# Mutating a nanobody against Candida albicans eL22

The target is eL22, a protein of the large ribosomal subunit of Candida albicans. The site combines helical and loop residues with part of a strand.

Target sequence: MAPVTSKKSKSVKKFVVDVAAPVENDVFDQESYVKYLVEHVKVDGIVGNLGNDISITAESDNKVVVVVSGNGSFSGKYLKYLTKKYLKKNQIRDWIRFVSVKQNQYKLQFYAVAEDDEEEEDEE

Starting nanobody (VHH): QLQLVESGGGLVQAGGSLRLSCTASGSSRPMGWFRQGPGKEREFVAVISRSGGSTYYVDSVKGRFTISRDNAKNTLYLQMNSLKSEDTAVYYCAAKGIEEGGTTYWGKGTRVTVSS

Predicted structure:
């Protein structure tokens, strides 16, 4: 019977949304967005309580950062879903879109004419 | 309520220039220009912050169009240079509500036609 090793490093995922362009142009409220995410992320089927595994912060460099530690379940697709709902609820969809820059890195970009709104897929 | 009135549209030759204006009633808000070409969806053109200190442009107009505002006159401008036939559209002035759930206010539009 082989022994089970339990040697593990702390597992941390980090998602970053760059909100600089719309914040600098007064069309986006970074703190309102963070509040929305905190209130709508489900943990064990329950919204409004992130527990110890998920942290969502508004950082001073116009970034919104989601940190997921341990076995917390949170994906880029889920972040995209919540963000799209926020943009629609606050009638910001006329101005900006949520786009992927690379894995776990996103930005809010003023809406471009490109009809094929191509998004970078998460590599997971 | 908030009223937005555009002017300055017209017919112009390719390579020419036009200046659009939009007079707004009410308090200072972030403002922008959108356009809708024949058979196309309305698209973003440019935005300017409440103070006028920050601007952003869609890539297709960058370097050719300049958005500006005069807050003493509650007027938004779009200077359009080096016009192309692809710029033919109805141009809409827009103002963003800055409160949570705030709506976008739209003008009635001003037509710009760029002939070759």
């Amino acid at each position: 019977m082989a022994p089970v090793t339990s040697k593990k490093s702390k597992s941390v995922k980090k998602f970053v949304v760059d909100v600089a362009a719309p914040v600098e142009n007064d069309v986006f409220d970074q703190e309102s967005y963070v509040k929305y995410l905190v209130e709508h992320v489900k943990v064990d089927g329950i919204v409004g309580n992130l527990g110890n595994d998920i942290s969502i912060t508004a950082e001073s460099d116009n970034k919104v950062v989601v940190v997921v530690s341990g076995n917390g379940s949170f994906s880029g697709k889920y972040l995209k879903y919540l963000t799209k709902k926020y943009l629609k609820k606050n009638q910001i969809r006329d101005w900006i879109r949520f786009v992927s820059v690379k894995q776990n890195q996103y930005k809010l970009q003023f809406y471009a004419v490109a009809e094929d709104d191509e998004e970078e897929e998460d590599e997971e | 309520q908030l009223q937005l009135v555009e002017s300055g549209g017209g017919l112009v030759q390719a390579g020419g220039s036009l200046r659009l204006s939009c007079t707004a009633s009410g308090s200072s808000r972030p403002m922008g220009w959108f356009r809708q070409g024949p058979g196309k969806e309305r698209e973003f053109v440019a935005v300017i912050s409440r103070s006028g200190g920050s601007t952003y442009y869609v890539d297709s107009v960058k370097g050719r169009f300049t958005i500006s505002r005069d807050n003493a006159k509650n007027t938004l401008y779009l200077q359009m240079n080096s016009l192309k036939s692809e710029d033919t559209a109805v141009y809409y002035c827009a103002a963003k509500g800055i409160e949570e759930g705030g709506t976008t206010y739209w003008g009635k539009g001003t037509r710009v036609t760029v002939s070759s």

Structures and outcomes are computed rather than measured, with each mutation judged by comparing the scores of predicted interfaces. Numbering is sequential along each chain and follows no antibody scheme. Each candidate is made from, and compared with, the incumbent, the best design so far.

## T104W

Q: Binder T104 lies against target W95 and hydrogen-bonds to it. What does tryptophan do here?

A: It is predicted to be very harmful, and the incumbent stays. The binder cannot be placed reliably, perhaps because the large ring does not fit beside target W95.

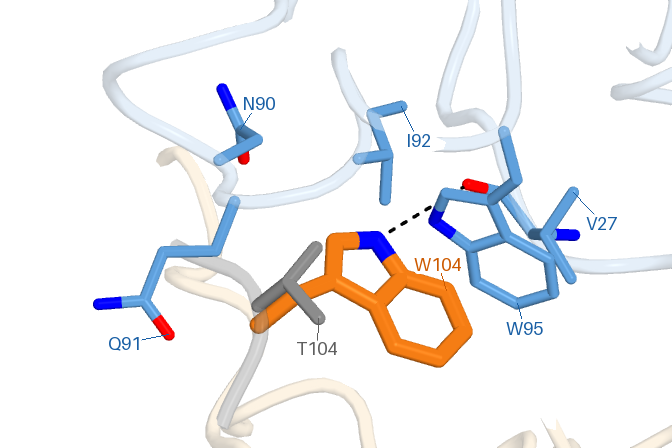
T104W near target Q91 and W95, with the old binder laid onto the new pose, the old side chain gray, the new one orange and target residues blue. These views use one predicted model apiece and draw its polar contacts as dashes; a bond that most other predictions lack is treated as absent in the text.

## P30G

Q: Binder P30 rests on target D26 and V27. How does glycine compare?

A: It is far superior by the score, and this candidate becomes the incumbent. G30 forms a backbone-to-backbone hydrogen bond with target D26, which binder R29 now also touches. Proline lacks an amide hydrogen and restricts the chain, so glycine probably supplies the donor or the flexibility this bond needs.

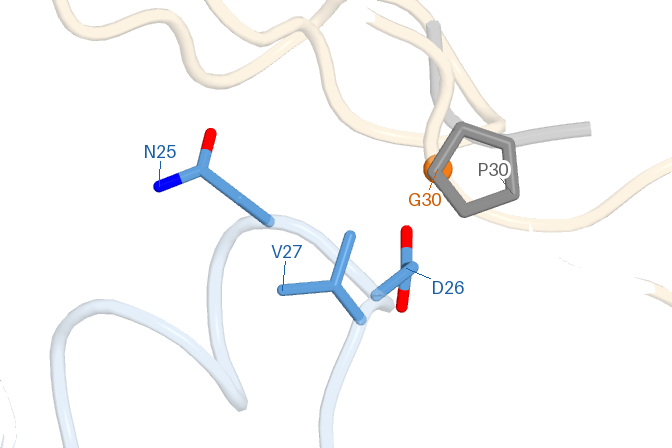
P30G beside target N25, D26 and V27.

## Y56V

Q: Binder Y56 contacts target F110. What happens with valine?

A: The mutation is expected to enhance affinity slightly and is carried forward. V56 still meets target F110, suggesting that a small hydrophobic group suffices. The contacts do not explain the gain.

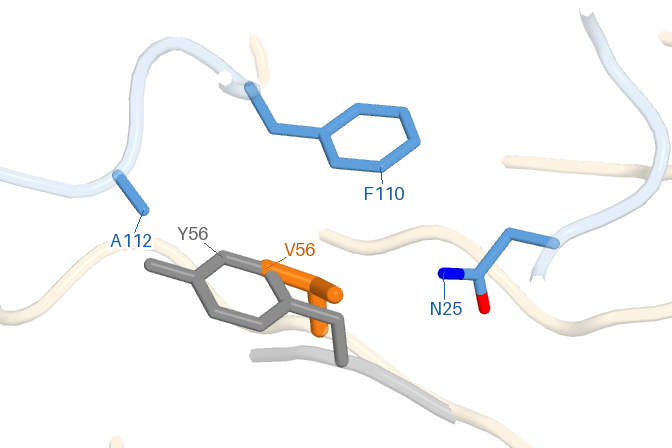
Y56V near target N25, F110 and A112.

## R29K

Q: Binder R29 leans on target D26. Does lysine make a difference?

A: The score is essentially unchanged, so R29 stays. Lysine keeps both the positive charge and the contact. New contacts elsewhere, including a salt bridge from binder K40 to target E115, bring no net benefit.

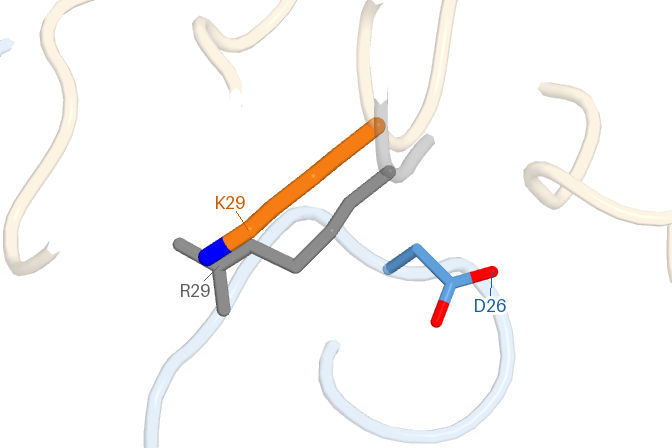
R29K beside target D26.

## K96I and G101S

Q: Binder K96 touches target V27 and I92 and hydrogen-bonds to the N90 backbone, while binder G101 grazes target D29 and N90. How do isoleucine and serine fare?

A: The pair is predicted to be helpful, and both join the incumbent. I96 sits against target V27 and W95, and S101 hydrogen-bonds to target N90. Isoleucine plausibly suits these nonpolar neighbours better than a charged residue, though this candidate alone cannot divide the credit.

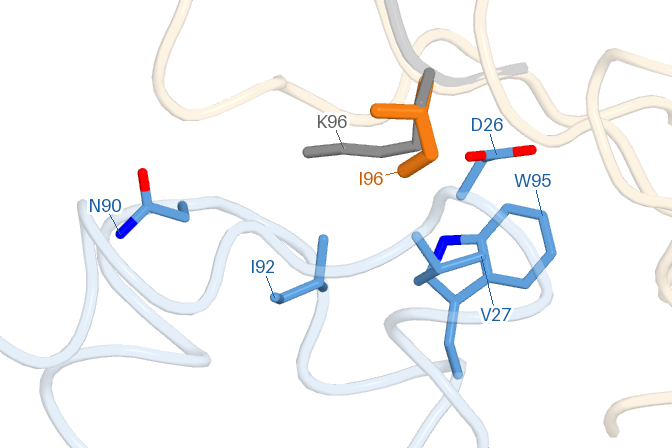
K96I among target V27, N90, I92 and W95.

## V56Y and E100S

Q: Binder V56 contacts target F110, and binder E100 only brushes target D29. What follows from tyrosine and serine?

A: Predicted affinity hardly moves, and neither is kept. Y56 meets target F110, while S100 has no stable partner. Removing a negative charge near target D29 might seem useful, but that contact was probably too marginal to matter.

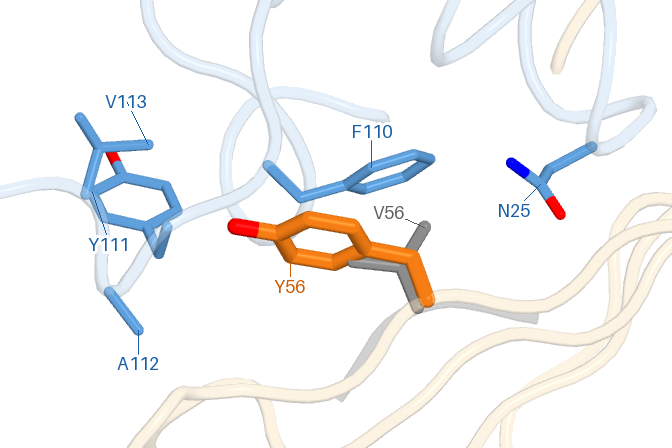
V56Y near target N25, F110 and Y111.

## V56Y

Q: What if binder V56, lying against target F110, alone returns to tyrosine?

A: The candidate ties with the incumbent, which stays. Tyrosine also reaches target F110. Valine's earlier slight edge does not reappear in this background, suggesting little preference between them.

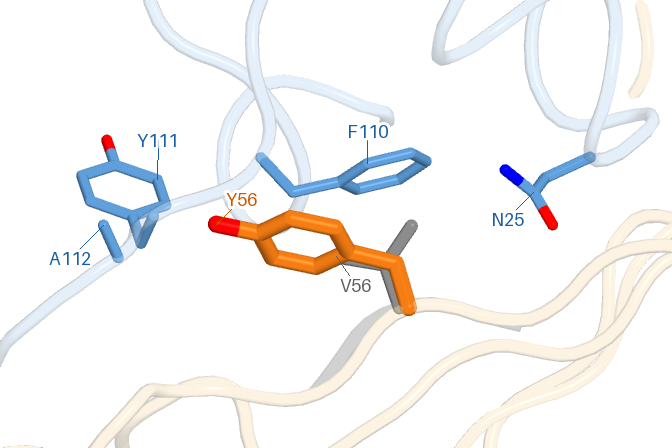
V56Y with target N25, F110, Y111 and A112.

## R50E and S54Q

Q: Binder R50 makes a backbone hydrogen bond to target D26, and binder S54 hydrogen-bonds to target N25. What do glutamate and glutamine do?

A: Together they are expected to reduce affinity greatly, and both are dropped. The binder adopts a different pose, with E50 skimming target Q91 and Q54 against target I92. Repulsion between glutamate and target D26 is a plausible cause, but neither mutation is tested alone.

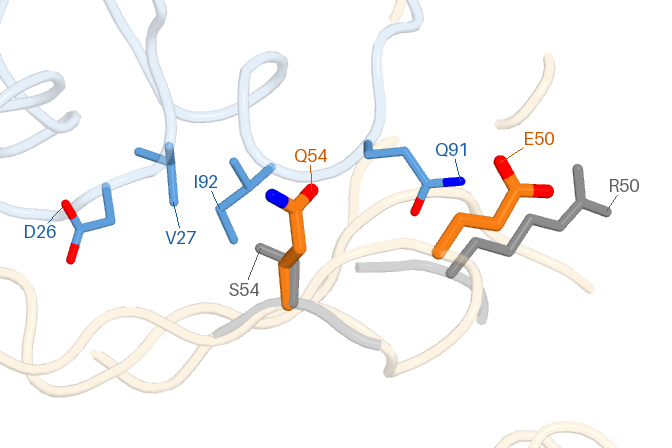
S54Q and R50E with target D26, V27, Q91 and I92, the old binder laid onto the new pose.

## R50H

Q: Binder R50 bonds to target D26 through its backbone. How does histidine fare?

A: It is predicted to be harmless but is not adopted. H50 keeps the bond, which evidently does not require an arginine side chain.

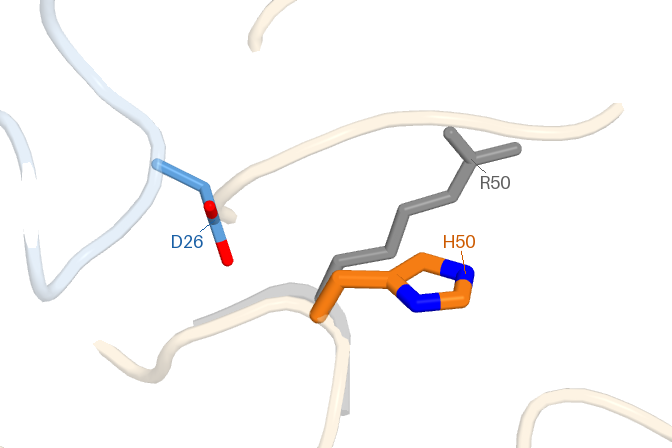
R50H beside target D26.

## R29N

Q: Binder R29 touches target D26. What changes with asparagine?

A: By the score, very little, and the incumbent stands. N29 keeps the contact, and binder R50 gains a salt bridge to target D26. The charge at position 29 seems dispensable, perhaps because R50 compensates.

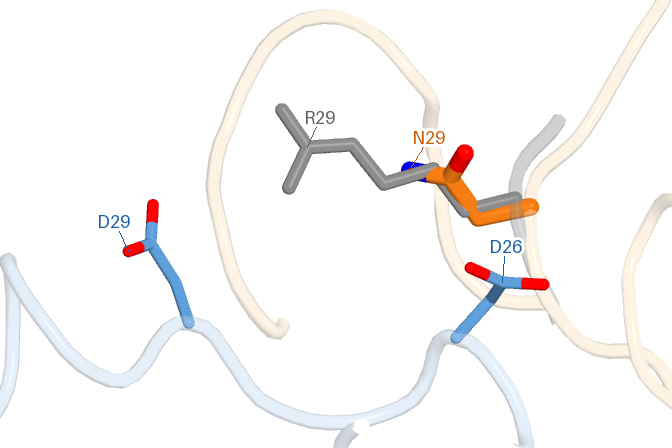
R29N near target D26 and D29.

## V47L and T104S

Q: Binder V47 touches target N25, W95 and F110. Binder T104 rests on target W95 and hydrogen-bonds to it and to the Q91 backbone. What about leucine and serine?

A: The pair is predicted to be neutral and is left behind. L47 keeps the same partners. S104 still bonds to target W95, touches Q91 and pairs backbones with N90. These conservative changes probably preserve the fit around the tryptophan.

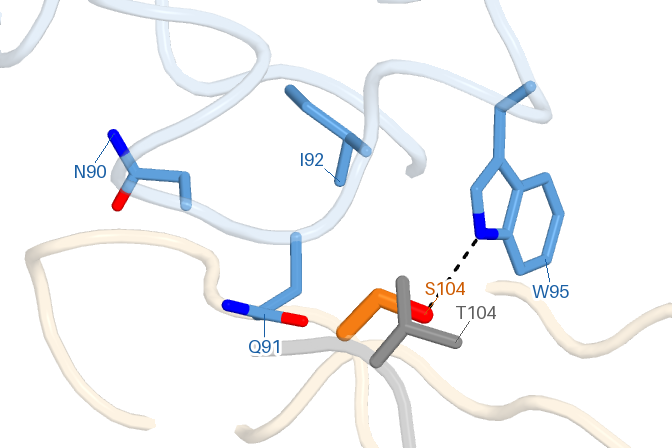
T104S among target N90, Q91, I92 and W95.

## I96K

Q: Binder I96 sits against target V27 and W95. What happens when lysine returns?

A: The candidate is inferior by the score, so I96 remains. K96 regains target I92 and the bond to the N90 backbone but loses W95. Since binder S101 is unchanged, this isolates a benefit from isoleucine, probably through hydrophobic packing.

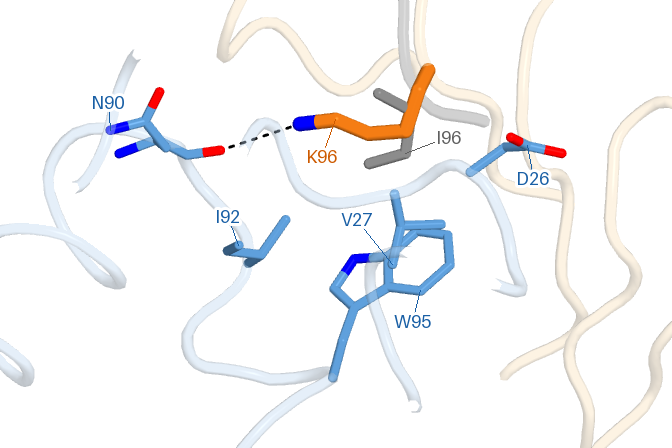
I96K among target V27, N90, I92 and W95.

## V56L and G102T

Q: Binder V56 meets target F110, and binder G102 scarcely reaches target N90. How do leucine and threonine compare?

A: No real change in affinity is expected, and neither is retained. L56 still contacts target F110, and T102 hydrogen-bonds to target N90. Packing lost by binder F44 and V58 may offset the added bond.

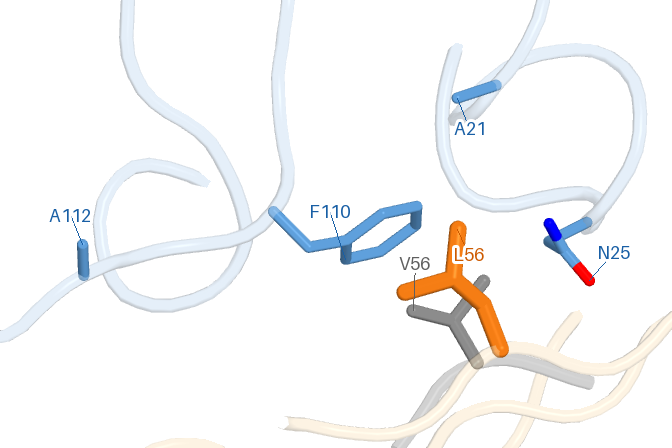
V56L near target A21, N25, F110 and A112.

## S54H

Q: Binder S54 hydrogen-bonds to target N25. What is the effect of histidine?

A: The score holds about level, and serine stays. H54 gives up the bond and lies against target E24, suggesting that the bond is replaceable.

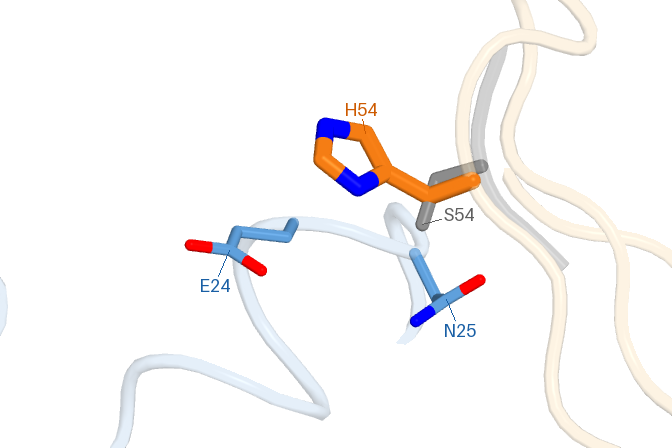
S54H beside target E24 and N25.

## T103H

Q: Binder T103 contacts target Q91. What does histidine bring?

A: It is predicted to be neither helpful nor harmful and is not kept. H103 touches target N90 and Q91, while binder S101 loses its bond to target N90, possibly an even trade.

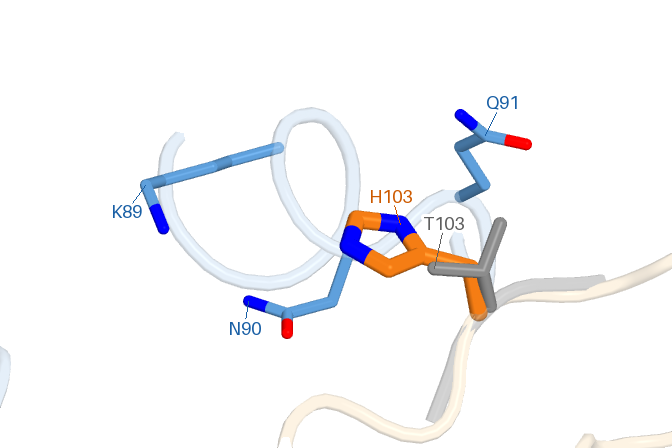
T103H near target K89, N90 and Q91.

## The design with P30G, Y56V, K96I and G101S

The best design carries these four mutations. It is far superior to the start by the score, and its interface is predicted with confidence.

Final sequence: QLQLVESGGGLVQAGGSLRLSCTASGSSRGMGWFRQGPGKEREFVAVISRSGGSTVYVDSVKGRFTISRDNAKNTLYLQMNSLKSEDTAVYYCAAIGIEESGTTYWGKGTRVTVSS

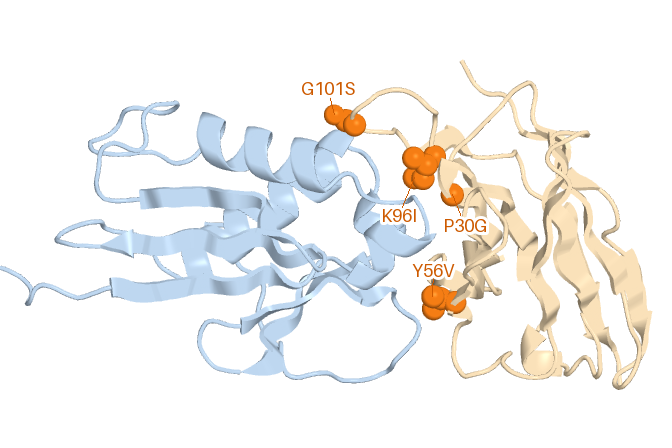
The whole final complex, with the target pale blue, the binder pale orange and side chains that differ from the start as orange spheres.

## What the target wants from a binder

The predictions favor backbone pairing with target D26. Glycine in place of proline at binder position 30 gives the largest gain, and position 50 adds a backbone bond with either arginine or histidine.

They also favor nonpolar cover for target W95, supplied by binder F34, F44, V47, A94 and I96, with a small hydroxyl side chain at 104. Against target F110, binder position 56 accepts valine, leucine or tyrosine. Binder W106 touches target D94 and binder D59 pairs backbones with target A112, though neither position is varied.

Binder positions 29, 54 and 100 to 103 appear tolerant, and extra hydrogen bonds to target N90 bring no clear gain of their own. In the binder, the predictions argue against proline at 30, lysine at 96, tryptophan at 104, and glutamate at 50 combined with glutamine at 54.